# Mutational analysis of a minibinder against a DUF4440 domain protein

Target, a DUF4440 domain-containing protein from the FCB group: MRMWLLLSLLLPAGLYVPSVAAQSPEAAVRAVIDQLFDGMRAGDSTRVRAVFHPQARLWTIAERDGTPVLREGAVDRFVAAVGSPRDAVWDERIRDVEIRVDDRMAAAWVPYAFFLGDAFSHCGVNALQLVDDGPGWRILALTDTRRQHGCERWTEGGDGQGADENPDG

Starting binder, 77 residues: MSEEELRELALKELKKAAWAIAFFFDIYDEDEAKEIFRNLYKKRFGEEPSEEELEEFIKEMKEKWEEEEEEEEEEEE

Here is the predicted structure of the unmutated complex.
């Protein structure tokens, strides 16, 4: 008589607690990225500030009359702005997110389009660096590009399901 | 409030929103700022802004940028 086979069948679906399962580093990094944009949508400056490392730097690289211009943003100014406007939702939509993790450092490639409510404003890519230096993953650097044309993937069809549902990885 | 007064209030709020976007995302290029304003305007009113409305928006945005430059220079002293 082989009694061992009966014990391996005691894993009912009800014992699965997904919130207890070890979160991959990539999923933890994704959660920080989602918190940034969810906080912007909610106008919640506390949630937005929490994703930034105290040493975080923001940059934008764009062209002006064919000349590249790099500008540094201010985290405190951005966080304050998120908490101020109430007339329309600041909706930064993202898709095709790519995340790479090495130990306590991560890099993310985050294509985006910004909408004021339902009004398209601009699109581009956020390039992020994140670190986990004790309290959890936080954004150490965010550099973005910005454009108003060539954004048809965000404004045509009205159905971005396939892009946001890119293969996990 | 008349329909015209409501439209003027809506336009004022739209400009504030466009300036906020320009300031917080460091949008310093006039053509870029105009395009953002044009998109917001079309969504809100269903029509294109006039050339005069575009130029007025840019003039007001530049005044806001000059005010911030003056404040930054004072803080550096």
């Amino acid at each position: 008589m082989r009694m061992w086979l009966l014990l391996s069948l005691l894993l009912p679906a009800g014992l699965y607690v997904p919130s207890v399962a070890a979160q991959s580093p990539e999923a933890a990094v994704r959660a920080v990225i989602d918190q940034l944009f969810d906080g912007m949508r909610a106008g919640d400056s506390t949630r937005v500030r929490a994703v930034f490392h105290p040493q975080a730097r923001l940059w934008t690289i764009a062209e002006r009359d064919g000349t590249p211009v790099l500008r540094e943003g201010a985290v405190d100014r951005f966080v304050a702005a998120v908490g101020s406007p109430r007339d329309a939702v600041w909706d930064e939509r993202i898709r095709d997110v790519e995340i790479r993790v090495d130990d306590r450092m991560a890099a993310a490639w985050v294509p985006y389009a910004f909408f004021l409510g339902d009004a398209f404003s601009h699109c581009g890519v956020n390039a992020l660096q994140l670190v986990d230096d004790g309290p959890g993953w936080r954004i150490l650097a965010l550099t973005d590009t910005r454009r108003q044309h060539g954004c048809e993937r965000w404004t045509e069809g009205g159905d971005g399901q396939g892009a946001d549902e890119n293969p996990d990885g | 409030m008349s329909e015209e007064e409501l439209r003027e209030l809506a336009l004022k709020e739209l400009k504030k929103a466009a300036w906020a976007i320009a300031f917080f995302f460091d949008i310093y290029d006039e053509d870029e700022a105009k395009e953002i304003f044009r998109n917001l305007y079309k969504k809100r009113f269903g029509e294109e802004p006039s050339e005069e409305e575009l130029e007025e928006f840019i003039k007001e945005m530049k005044e806001k940028w000059e005010e911030e430059e003056e404040e930054e220079e004072e803080e550096e002293e």

The site examined spanned strands, loops and a helix of the target. It included aromatic and aliphatic residues (F78, W90, F114, L116, H122), arginines (R64, R71, R77, R146) and acidic loop residues (D65, D87, D118).

All structures and changes in binding were computed, not measured. Each candidate was made by mutating the baseline, the best binder up to that point. The first baseline was the starting design, which had no reliable docked position.

## A17M/N39W

Given A17M/N39W, predicted binding dropped. These mutations put bulkier, hydrophobic side chains on the binder's first and second helices. Neither parent nor candidate docked reliably, so contacts could not explain the decline.

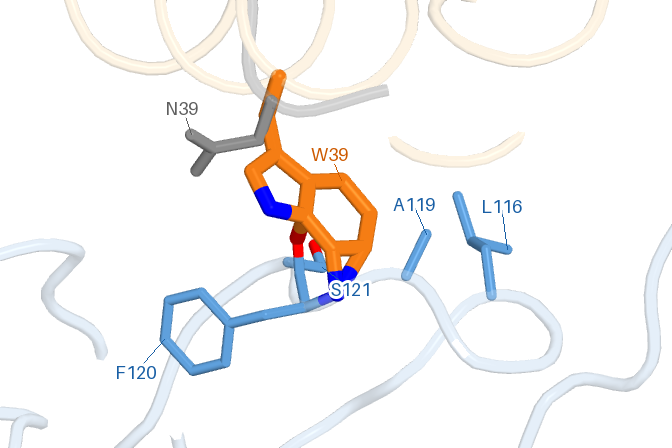
Binder mutation N39W with target L116, A119, F120 and S121, showing the old side chain in gray, the new one in orange and target residues in blue. These views use one predicted model apiece and draw its polar contacts as dashes; the text goes by what most predictions agree on, which may be fewer bonds.

## A17Y/F25I

The binding outlook for A17Y/F25I was likely negative. The first helix gained an aromatic ring at position 17 and lost one at 25. Its placement on the target remained unresolved, and the starting design stayed the baseline.

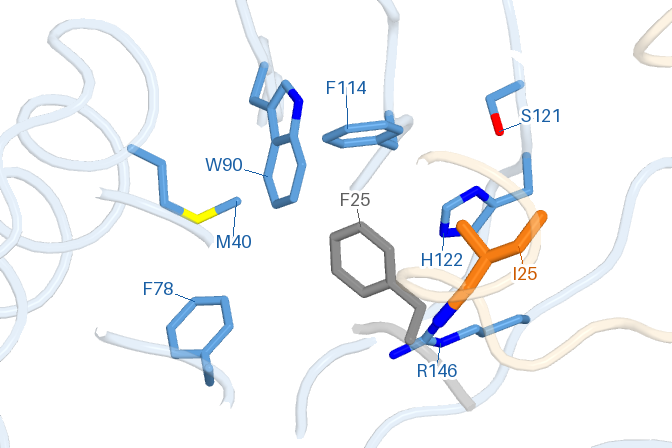
Binder mutation F25I with target F78, W90, F114 and R146.

## A20Q/Y28E

Owing to A20Q/Y28E, the modelled complex strengthened, and a defined binding mode emerged. Binder Q20, in the first helix, lay against target W90, while E28, in the following loop, formed a salt bridge with target R71. A carboxylate plausibly suited this arginine-rich edge, although the two mutations were not separated. Both were carried forward.

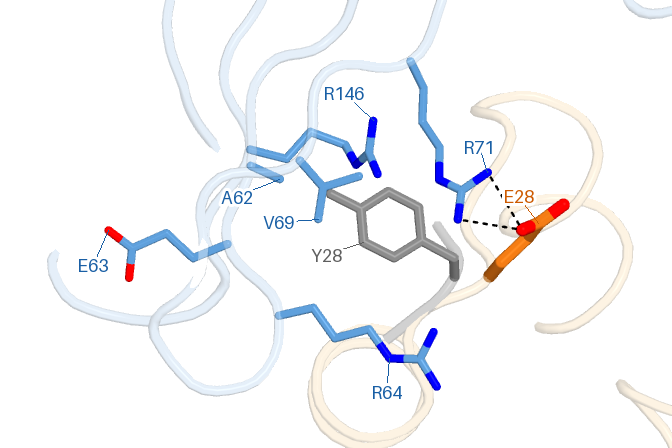
Binder mutation Y28E with target R64, R71 and R146.

## D26F/N39K

With D26F/N39K, the binder was predicted to bind less tightly. Binder loop residue D26 had grazed target R71, E72 and R146, and N39 had rested on target F120 and hydrogen-bonded to the S121 backbone. The candidate no longer docked reliably, perhaps because it gave up an acid near arginines, the asparagine's hydrogen bond, or both.

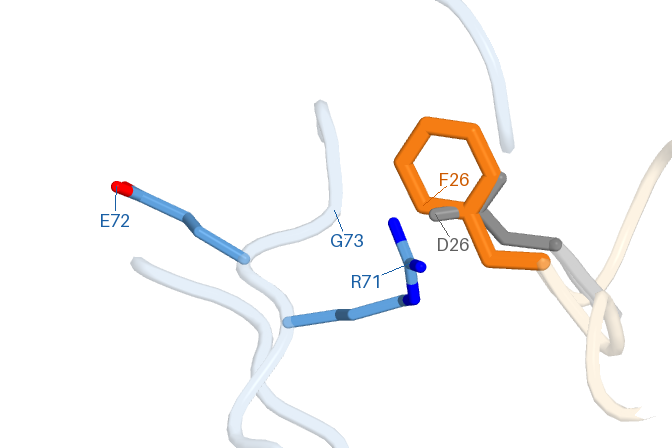
Binder mutation D26F, laid onto the earlier design's pose, with target R71, E72 and G73.

## A18I/F25I

For A18I/F25I, the predicted call was better. Binder I18 just reached target L116, whereas alanine had made no steady contact. At binder position 25, phenylalanine had touched target F114 and H122 and hydrogen-bonded through its backbone to R146; isoleucine simply rested against R146.

Binder K16 and Q20 also gained contacts with target R86 or D87, while I27 and E32 lost theirs with target R146 and Q148, respectively. The gain may have reflected a better seating of the first helix. Both mutations joined the baseline.

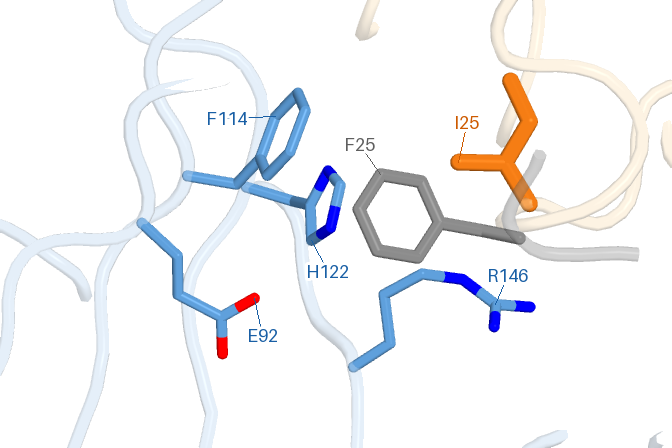
Binder mutation F25I with target F114, H122 and R146.

## I21A/I25F

For predicted binding, I21A/I25F was strongly detrimental. Binder I21 had nestled among target W90, F114 and L116, but alanine reached only L116. The restored binder F25 contacted target F114, yet the Q20 hydrogen bond to target D87 and the D26 salt bridge to target R64 disappeared. In this binding mode, the ring apparently did not make up for the smaller side chain at 21.

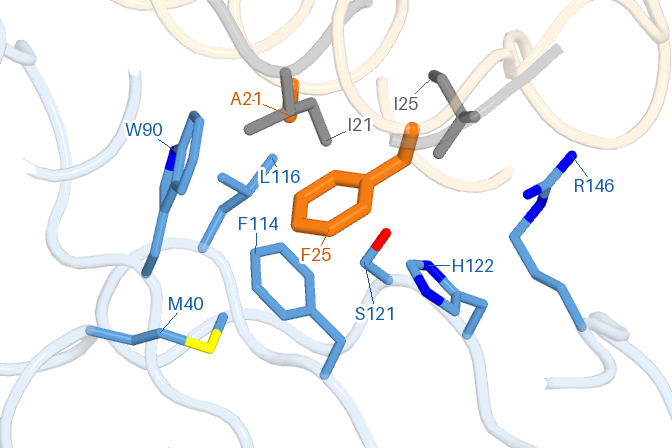
Binder mutations I21A/I25F with target W90, F114, L116 and R146.

## Q20E/I21L/L40Y

Predicted binding fell sharply with Q20E/I21L/L40Y, and no dependable docking remained. Binder Q20 had hydrogen-bonded to the side chain and backbone of target D87; glutamate cannot normally donate such bonds and may have been repelled. The other mutations reshaped binder I21 at the hydrophobic patch and enlarged L40, which had lain on target L116, A119 and S121. Any of them could have contributed.

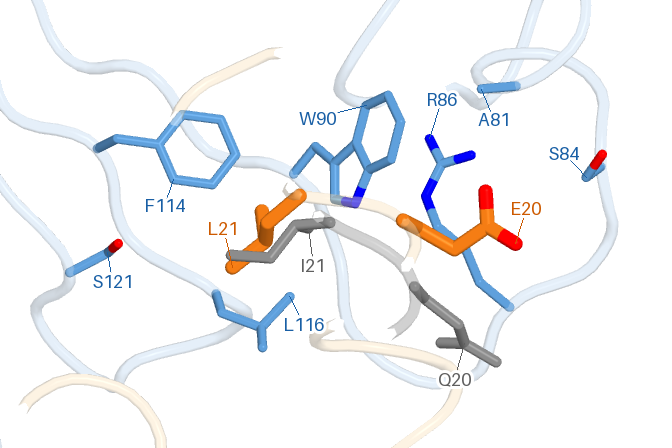
Binder mutations Q20E/I21L with target R86, W90, F114 and L116.

## R7K/I36L

The predicted outlook for R7K/I36L was negative. Binder position 7 made no steady target contact with either residue. On the second helix, I36 had only brushed target S121, H122 and Q148, whereas leucine settled against S121 and made a backbone hydrogen bond to Q148. However, binder K16 lost its salt bridge to target D87 and Q20 left target R86, which may have outweighed the gains.

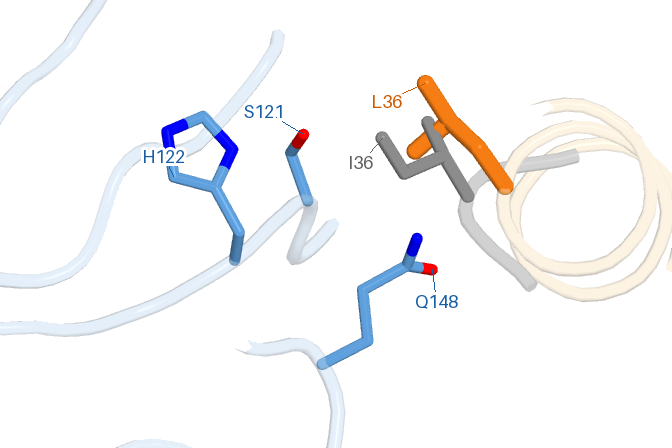
Binder mutation I36L with target S121, H122 and Q148.

## I25F/I27M

Owing to I25F/I27M, the computed complex weakened. Binder F25 added contacts with target F114 and H122, and loop residue M27 reached target R146, which I27 had not steadily touched. Meanwhile, binder D26 traded its salt bridges with target R64 and R71 for one with R77, and the F24 backbone lost its bond to target R146. The extra packing seemed to come at the expense of the loop's polar network.

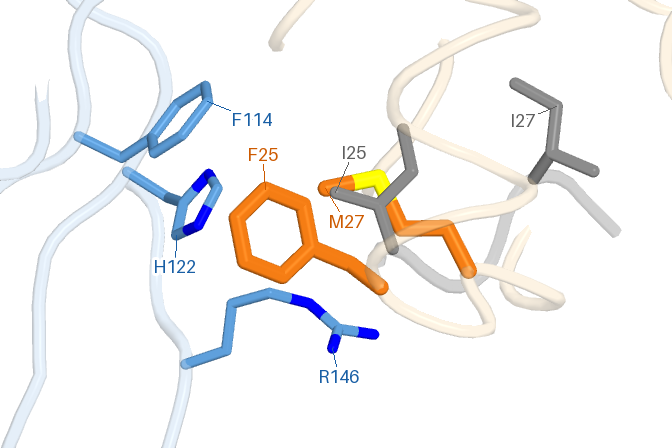
Binder mutations I25F/I27M with target F114, H122 and R146.

## F23D/F24A/E32M

With F23D/F24A/E32M, the binder was predicted to bind much more tightly, in a shifted position. Binder F23 had leaned on target R77, and D23 instead hydrogen-bonded to it through the backbone. Binder F24 had covered target F78 and W90; alanine retained W90, while binder I25 took up F78 and A17 reached target D87.

On the second helix, M32 gave up the glutamate's salt bridge to target R146. It lay along target H122, R146, R147 and Q148, with a backbone hydrogen bond to Q148. Removing the rings may have let the first helix reseat, while flexible methionine suited the aliphatic stems of those polar side chains. No mutation could be credited alone, and all three were carried forward.

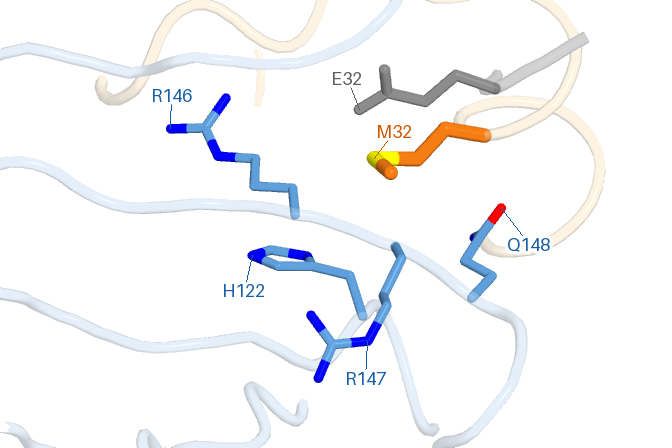
Binder mutation E32M with target H122, R146, R147 and Q148.

## E13R/I27M

The predicted call for E13R/I27M was no real difference. Binder E13 had skimmed target D87, and arginine formed a salt bridge there; position 27 stayed marginal to target R146. Binder D26 lost its links to target R71 and R146, possibly cancelling the benefit. The baseline was retained.

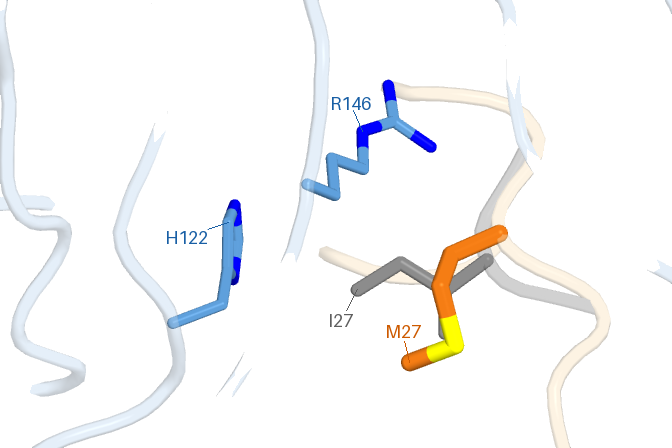
Binder mutation I27M with target H122 and R146.

## I21A/I25F/D26H

As far as predicted binding went, I21A/I25F/D26H was about neutral. Binder A21 again kept only target L116, but F25 now spread across target M40, F78, W90 and F114, apparently covering what I21 had vacated. Binder H26 replaced the aspartate's salt bridges to target R71 and R77 with a hydrogen bond to R71. The shifted binding mode or the histidine may explain why the previously costly I21A/I25F pair was tolerated. The mutations were not kept.

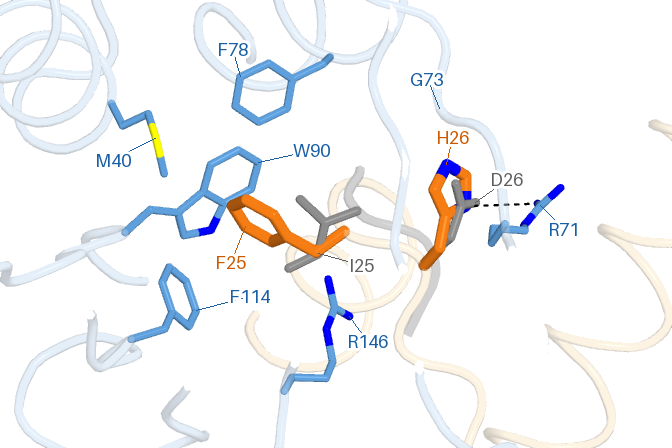
Binder mutations I25F/D26H with target M40, R71, F78, W90 and F114.

## I36L/E72D

Given I36L/E72D, predicted binding stayed about level, and the baseline stood. Binder L36 added target L116 to its contact with S121, and D72, on the third helix, preserved the salt bridge to target R71. These conservative changes coincided with looser contacts from binder K16 and Q20 to target D87, which perhaps offset the added packing.

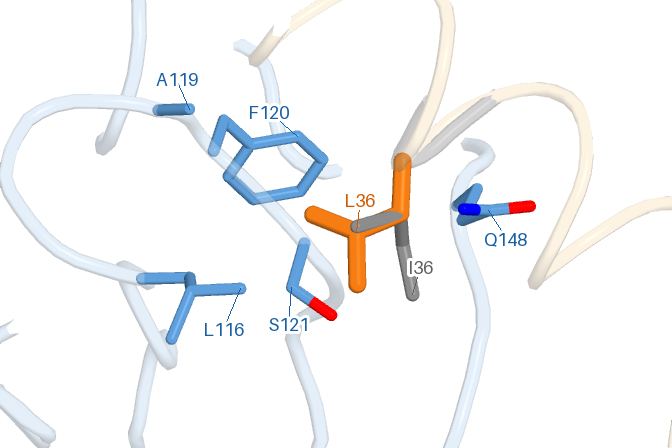
Binder mutation I36L with target L116, S121 and Q148.

## D29F/K43W

The predicted outlook for D29F/K43W was strongly negative. Binder loop residue D29 had hydrogen-bonded to the backbone of target D65, despite their like charges; phenylalanine found no stable partner. On the second helix, K43 had lain on target D118 and A119, whereas tryptophan contacted A88, G117 and D118. Binder K16 and A17 both lost target D87, suggesting that the bulky indole disturbed the neighboring loop contacts, though the lost hydrogen bond may also have mattered.

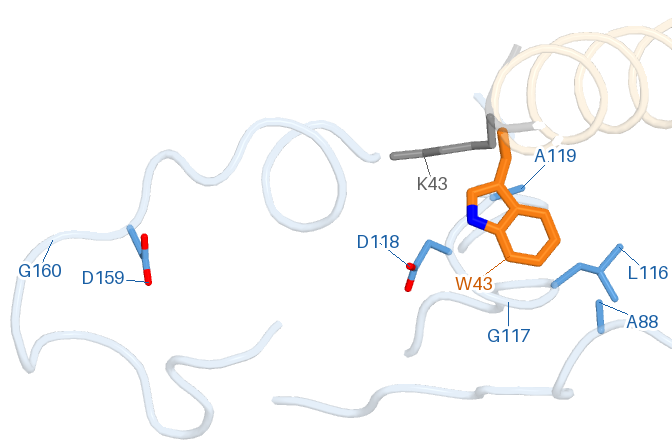
Binder mutation K43W with target A88, G117, D118 and A119.

## D23Y/E28K/L40M

With D23Y/E28K/L40M, the modelled complex held about as before. Binder Y23 kept the backbone bond to target R77 and added packing there, and M40 extended the leucine's contact from target A119 to L116. Binder K28 forfeited salt bridges with target R64 and R71 and placed a positive charge near R71. Better packing may have balanced poorer electrostatics, and the baseline was unchanged.

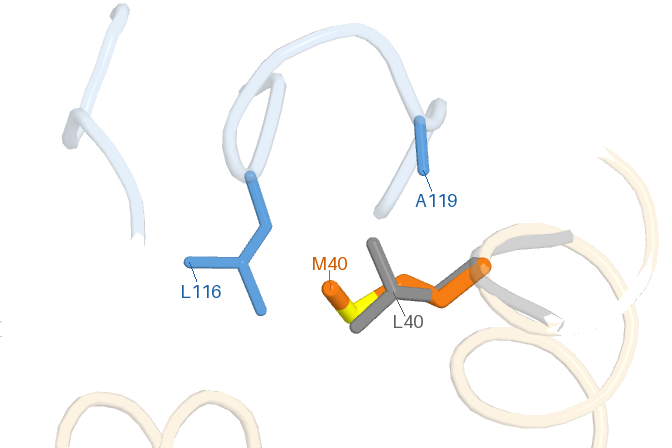
Binder mutation L40M with target L116 and A119.

## N39G/L40K

With N39G/L40K, the binder was expected to bind far less tightly. Binder N39 had hydrogen-bonded to the backbone of target F120, and L40 had sat on target A119. The candidate lacked a reliable docked position. Glycine removed the bonding side chain and tends to destabilize helices, while lysine brought charge to a nonpolar contact; either could explain the loss.

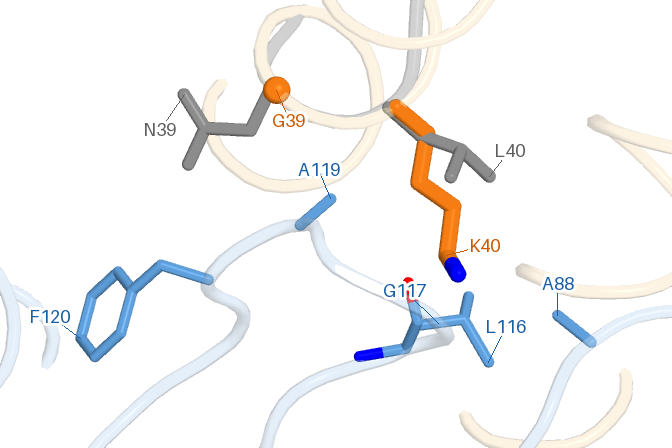
Binder mutations N39G/L40K, laid onto the earlier design's pose, with target L116, A119 and F120.

## I18L/M32L

For I18L/M32L, the predicted call was much worse. Binder position 18 still only grazed target L116. Binder L32 kept target R146 and Q148 but lost H122, R147 and the backbone bond to Q148, and D26 detached from target R71. The shorter, branched leucine probably could not match methionine's reach, although I18L was not tested separately.

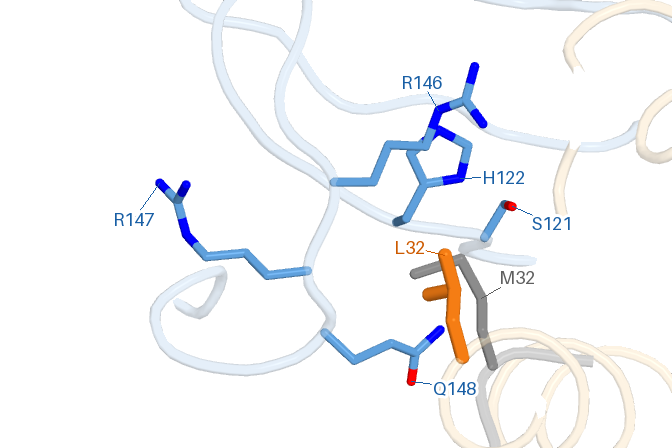
Binder mutation M32L with target H122, R146, R147 and Q148.

## Final design and target preferences

The best design carried A18I/A20Q/F23D/F24A/F25I/Y28E/E32M. It had a confidently modelled interface and far better predicted binding than the starting design.

Final binder: MSEEELRELALKELKKAIWQIADAIDIEDEDMAKEIFRNLYKKRFGEEPSEEELEEFIKEMKEKWEEEEEEEEEEEE

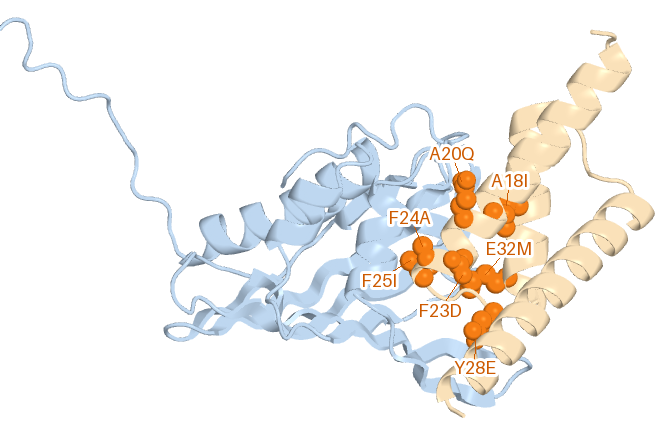
The final complex, with the target in pale blue, the binder in pale orange and side chains that differ from the start as orange spheres.

Because mutations came in groups, preferences at single positions remained inferences. The predictions favored hydrophobic coverage of target F78, W90, F114 and L116, supplied by binder I21, I25 and a small A24. Alanine at 21 with phenylalanine at 25 was tolerated only in the shifted binding mode, alongside D26H. On the second helix, they favored a long, flexible methionine at 32 against target H122 and R146–Q148, and leucine or methionine at 40 against target A119.

Around this core, the predictions favored polar anchors: binder K16 and the hydrogen-bond donor Q20 at target D87, D29 at the target D65 backbone, and N39 at the target F120 backbone. Binder acids at 26, 28, 69 and 72 complemented target R64, R71 and R77, although those at 26 and 28 could be replaced alongside other changes.

The predictions argued against combinations that replaced N39, placed an acid at 20, put lysine or tyrosine at 40, shortened M32, or introduced large hydrophobic rings at 26, 29 or 43. Added packing generally brought no predicted gain when contacts with target D87 or R71 loosened along with it.